# Designing a minibinder for a TonB-dependent receptor plug

How does a small helical protein grip a surface that is partly greasy and partly charged? This site mixes exposed nonpolar side chains on strands and loops with acidic groups and open backbone. A binder has to cover the former without leaving the latter short of partners.

Our target is the plug of a TonB-dependent receptor from Bacteroidaceae: MLRNLKLGGVILSLWCGGVQSSFAANAAGYEVVQQNGTCTGIVKDSTGETIIGASVLVKGTSNGTITGIDGDFSLRNVPQGSIIQISFVGYQTQEVKWTGTPLNIILKDDSKMLEEVVVVGSVRRKR

We begin with this three-helix binder of 71 residues: ENNDEKFEFFLKNAKKFSIEELEKLLKRLLKLRKKYDKDPDVKESIREELEIKIPIIKSVLKEKKKKKKKQ

Nothing here is measured: every structure and outcome comes from a computed prediction. Each step makes one or more swaps in the binder and is compared with the current lead, the best design up to that point.

## Helices 1 and 2

We start on helix 2, with E to R at position 20, K to A at 24 and K to R at 31. The result comes out ahead in the prediction. Binder R31 forms a salt bridge with target E49, which the lysine only brushed. A24 keeps the contact with target I69 using a much smaller side chain, and R20 grazes I69, while binder E21 lets go of it. The new ion pair is a plausible source of the gain, though the swaps are not tested separately. All three carry forward.

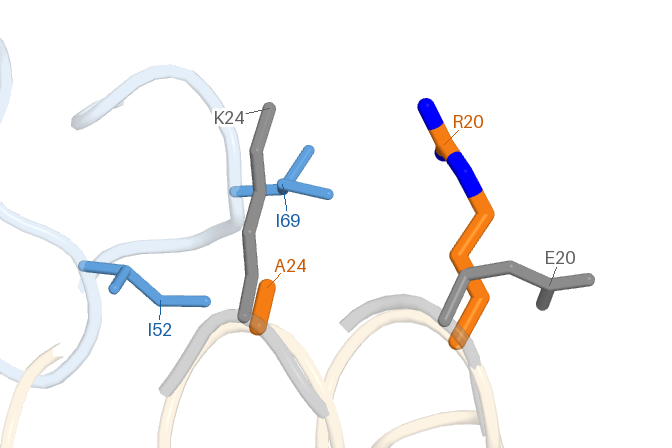
Binder swaps K24A and E20R near target I52 and I69, with old side chains in gray, new ones in orange and target residues in blue, as in all the close-ups. The close-ups each come from a single predicted structure, whose polar contacts are dashed; a bond that most other predictions lack is treated as absent in the text.

On helix 1, we try F to I at position 9. The score is essentially unchanged. The ring lies across target S55, G64, T65 and I66, whereas isoleucine reaches only G64 and T65. Neighbors may compensate: binder K6 picks up target L57, F10 meets I66, and N13 hydrogen-bonds to T65. The lead keeps F9.

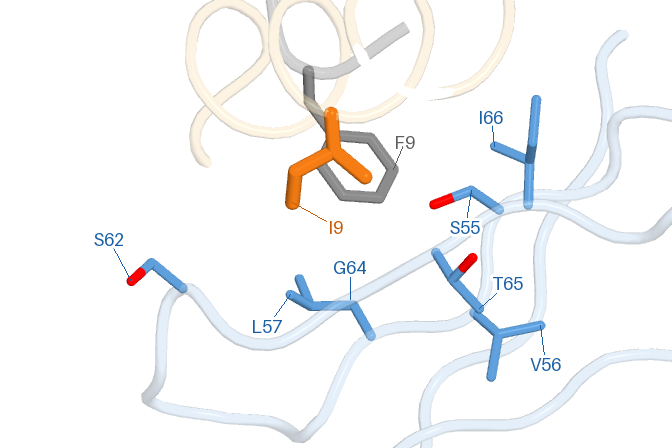
Binder swap F9I, with target residues including S55, G64, T65 and I66.

## The loop after helix 2, and helix 3

Next come R to M at position 20 and D to F at 41. Predicted binding holds level. Methionine only skims target I69, as arginine does. Position 41, in the loop, hydrogen-bonds to target M113 backbone to backbone, and phenylalanine offers the same main-chain atoms as aspartate. Neither swap is kept.

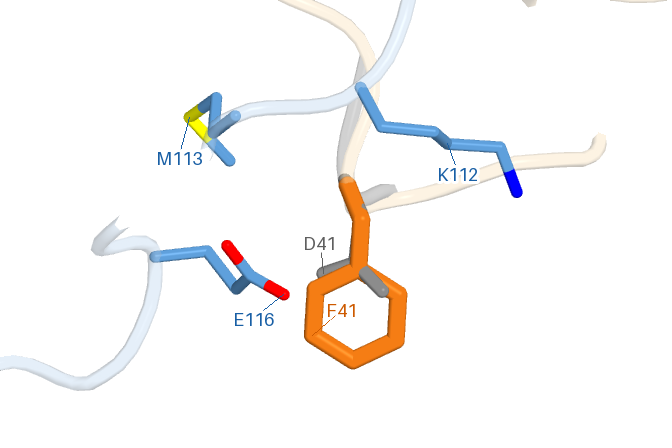
Binder swap D41F beside target K112, M113 and E116.

With E to S at position 1 and K to M at 53, predicted binding is stronger. Position 1 has no lasting contact in either form. On helix 3, however, M53 settles against target V89, which the lysine did not engage, while binder I46 leaves that valine. A flexible nonpolar chain suits an exposed valine, so methionine is the likelier contributor. Both swaps join the lead.

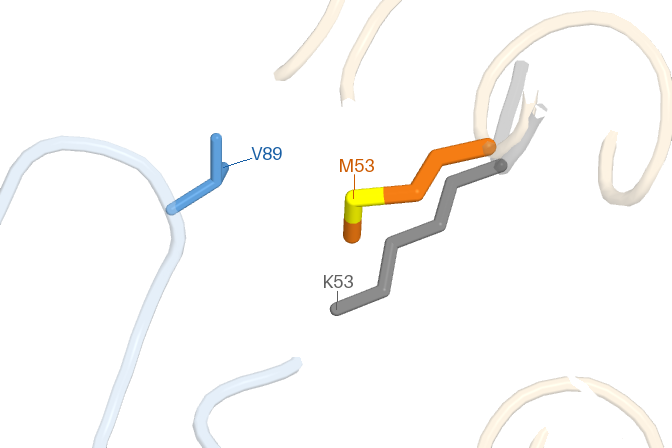
Binder swap K53M next to target V89.

Now take D to G at position 41. The design comes out even with the current lead. The backbone hydrogen bond to target M113 survives without any side chain at all, and the lead stays as it is.

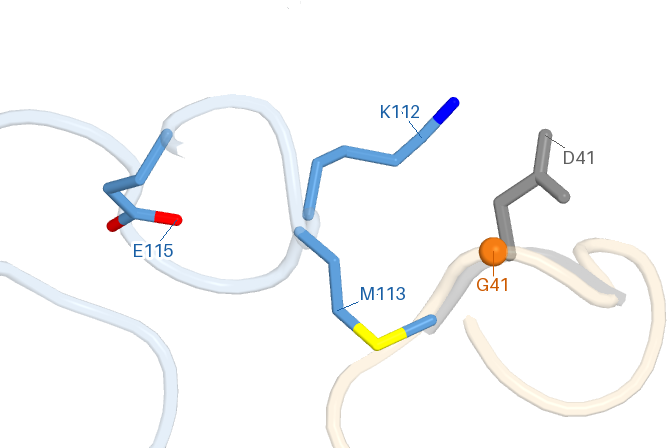
Binder swap D41G with target K112, M113 and E115.

What about D to V at position 41? By the score, it is a tie. Valine preserves the bond to target M113 and also leans on target K112, with no evident benefit. In this lead, the main chain seems to do the work at 41, and aspartate remains.

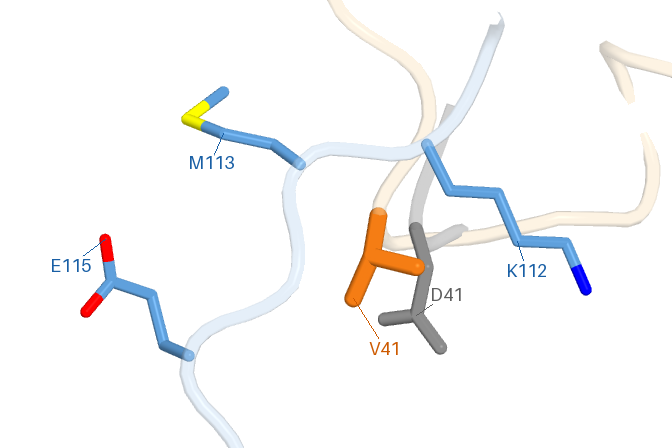
Binder swap D41V with target K112, M113 and E115.

## The nonpolar center and its polar rim

We pair F to N at position 17 with L to F at 50, and the design falls far behind in the prediction. Binder F17, in the loop before helix 2, spans target I52 and I66; the small, polar asparagine reaches only I66. On helix 3, F50 meets target V89 just as leucine does. Uncovering I52 may be the cost, but the bulk of the new ring could matter too. We keep the current lead.

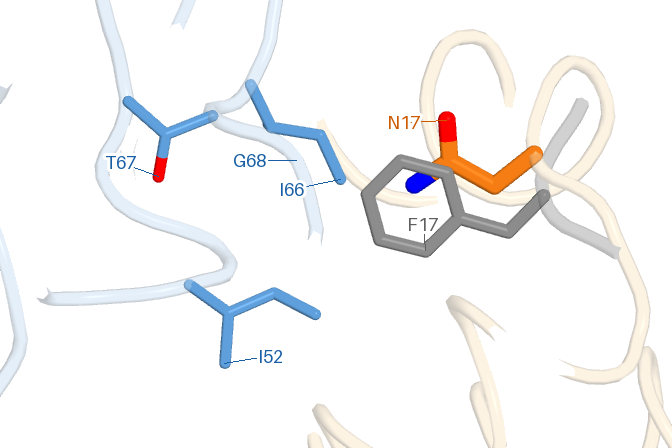
Binder swap F17N facing target I52, I66, T67 and G68.

The next step makes R to P at position 28 and P to E at 40. Predicted binding is much weaker. Look at what binder R28 does from helix 2: it forms salt bridges with target D45 and E49, hydrogen-bonds to Y91 and the T50 backbone, and rests against I52 and F88. Proline does none of this and tends to disrupt helices. Binder F17, R31 and L32 lose contacts as well. Position 40 only grazes target M113 either way, so suspicion falls mainly on the loss of arginine. The pair is dropped.

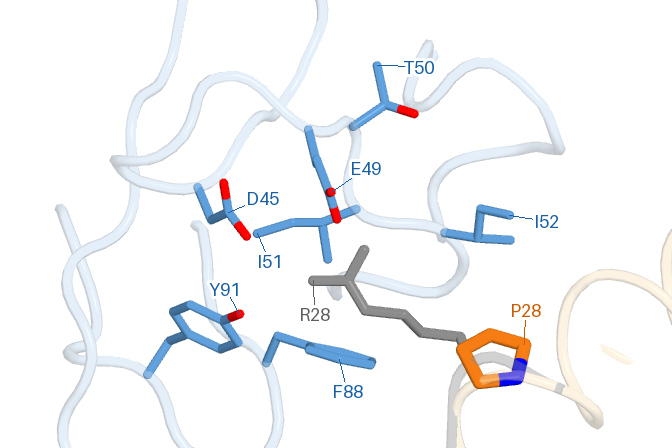
Binder swap R28P among target D45, E49, T50, I52, F88 and Y91.

Consider L to F at position 29, L to R at 32 and K to N at 43. Together they are inferior by the score. Both helix 2 residues keep target F88 and add something: F29 reaches V89, while R32 hydrogen-bonds to Y91 and pairs with D109. In the loop, N43 retains the backbone bond to target S111 but gives up the lysine's salt bridge and hydrogen bond to D110. Binder M53 also leaves target V89. The losses apparently outweigh the additions, and the lead is unchanged.

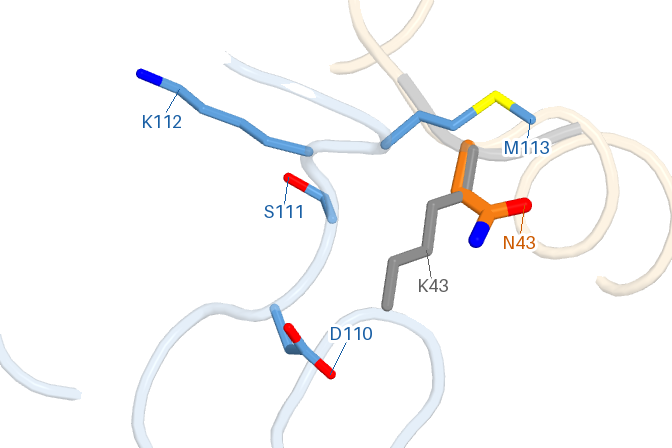
Binder swap K43N along target D110, S111, K112 and M113.

## Around target F88, V89 and S111

A single swap on helix 3, I to T at position 46, proves superior by the score. Isoleucine touches target G90 and S111; threonine touches only S111. A smaller, more polar residue may sit more comfortably beside the serine, but the contacts do not explain the gain. T46 enters the lead.

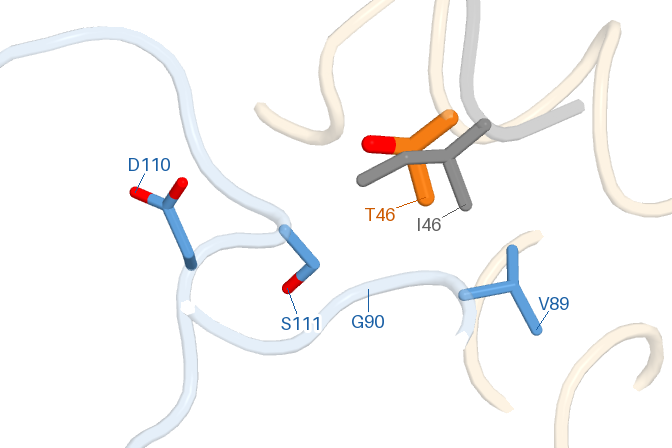
Binder swap I46T near target V89, G90, D110 and S111.

Then we make F to L at position 17 and L to N at 29. This design is far inferior by the score. L17 holds target I66 but misses I52, as asparagine did, so being nonpolar does not seem enough to span the two. N29 merely skirts target F88 and V89, where leucine sat against the F88 ring. Either loss could be responsible, and both swaps are set aside.

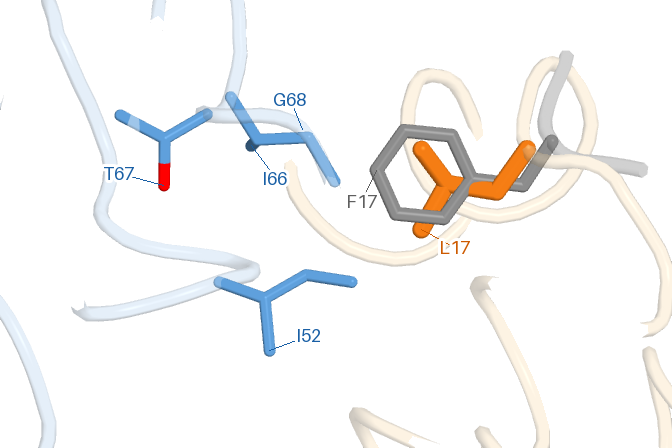
Binder swap F17L facing target I52, I66, T67 and G68.

For L to N at position 50 with K to A at 67, predicted binding is weaker. Leucine covers target V89, while asparagine hardly reaches it. Binder position 67, farther along helix 3, has no stable contact before or after. That points to position 50, and the current lead stands.

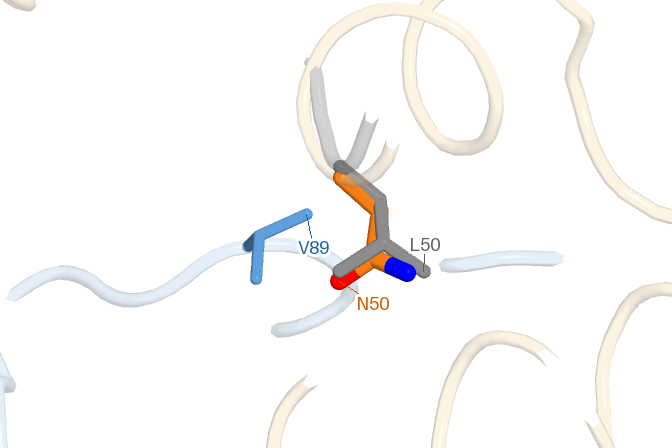
Binder swap L50N beside target V89.

We return to D to G at position 41, now in the lead carrying T46. This time it lands well behind in the prediction. The backbone bond to target M113 disappears, leaving only a faint touch on K112. Binder D39 loses its salt bridge with target K112, and Y36 slides from target S111 to G90. Perhaps glycine's flexibility is tolerable with isoleucine at 46 but loosens the loop with threonine there. A neutral swap need not stay neutral as its surroundings change, and D41 stays.

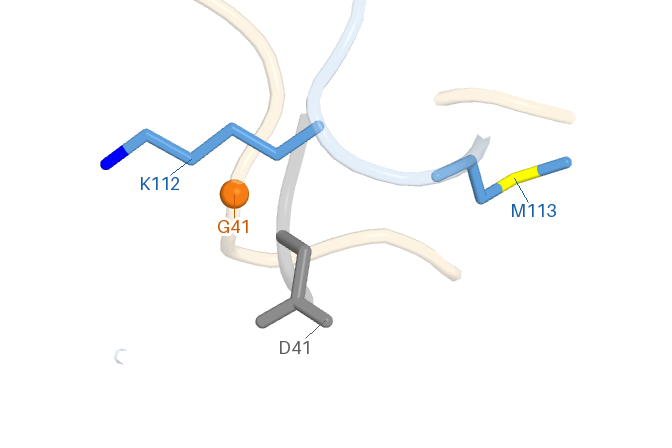
Binder swap D41G with target K112 and M113.

Here is L to N at position 50 by itself. It is inferior by the score. Once more the contact with target V89 fades, probably because a polar amide is a poor partner for valine's methyl groups. This swap is therefore enough to lower the prediction without any change at 67. Leucine is retained.

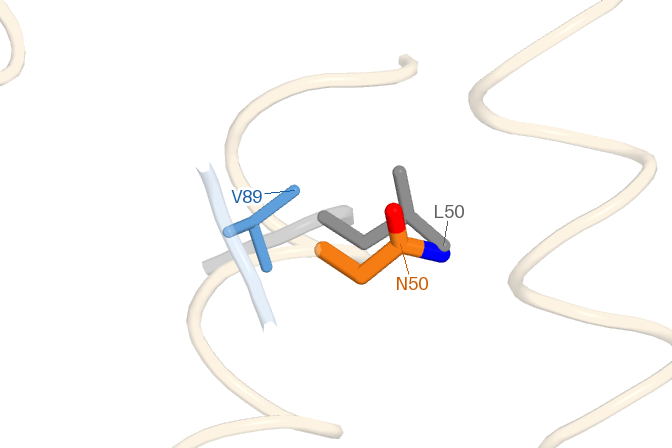
Binder swap L50N, made alone, beside target V89.

## The target's strands and the D110–M113 loop

Now we combine E to D at position 21, L to K at 25 and M to E at 53. Predicted binding weakens sharply. Binder L25 lies on target I52 and G53; lysine leaves them and hydrogen-bonds to S55. D21 meets target I66 where glutamate grazed I52, and E53 nearly loses target V89. The whole binder shifts, pulling its F9 off target S55, G64 and T65. Putting charges on nonpolar surfaces plausibly drives the move, though we cannot single out one swap. None is adopted.

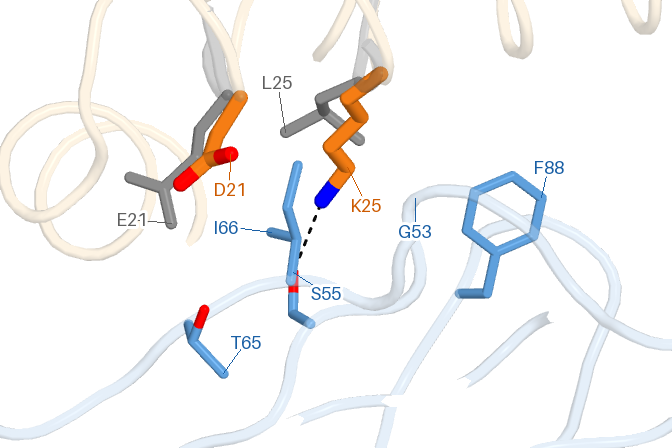
Binder swaps L25K and E21D, with the old binder laid onto the new pose, near target G53, S55, T65, I66 and F88.

We try Y to F at position 36 and K to P at 43, which come out behind in the prediction. Without its hydroxyl, the ring at 36 moves from target S111 to G90. Proline has neither a charge nor a backbone NH, and it loses all the lysine's contacts along target D110 to M113. Binder D39, D41 and T46 also release this stretch. K43 probably anchors the loop, although the swap at 36 may contribute. The lead is unchanged.

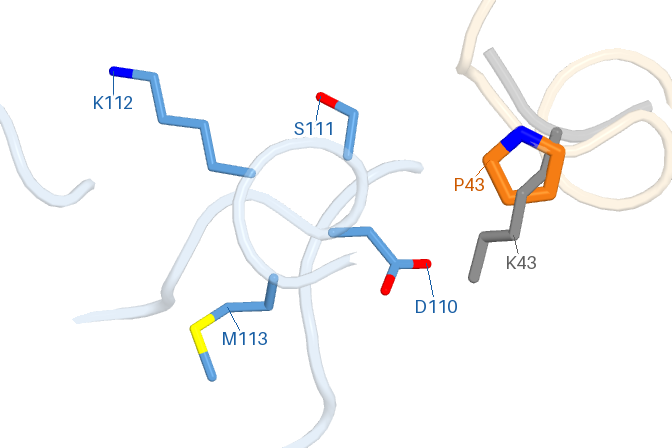
Binder swap K43P along target D110, S111, K112 and M113.

## What the site asks for

The best design carries S1, R20, A24, R31, T46 and M53. It is far superior to the start by the score, and its interface is predicted with confidence.

Its sequence is: SNNDEKFEFFLKNAKKFSIRELEALLKRLLRLRKKYDKDPDVKESTREELEIMIPIIKSVLKEKKKKKKKQ

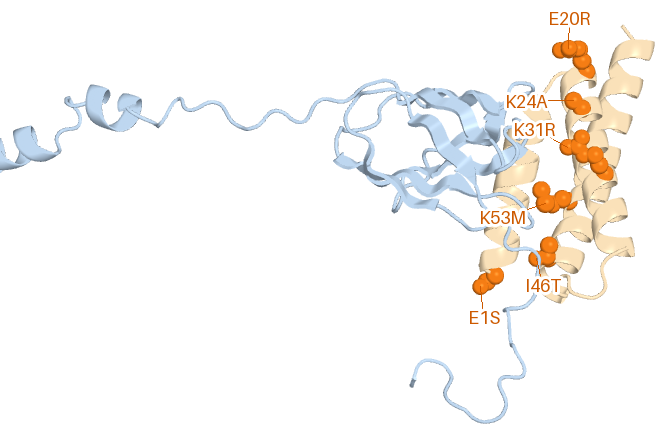
The final complex, with the target in pale blue, the binder in pale orange and side chains that differ from the start as orange spheres.

The predictions favor a nonpolar center: binder F17 across target I52 and I66, L25 on I52 and G53, L29 and L32 on F88, and L50 and M53 on V89. Around it, they favor positive side chains facing the target's acids, with binder R28 at D45 and E49, R31 at E49, and K43 at D110. Many of these preferences are inferred from grouped swaps; single swaps support leucine over asparagine at 50 and threonine over isoleucine at 46.

Binder positions 9 and 20 appear more forgiving. The modelled results argue against polar or charged residues over the nonpolar center, smaller side chains at 17, and proline at 28 or 43. They also favor preserving the binder loop's backbone bonds to target S111 and M113, which means avoiding glycine at 41 once threonine occupies 46.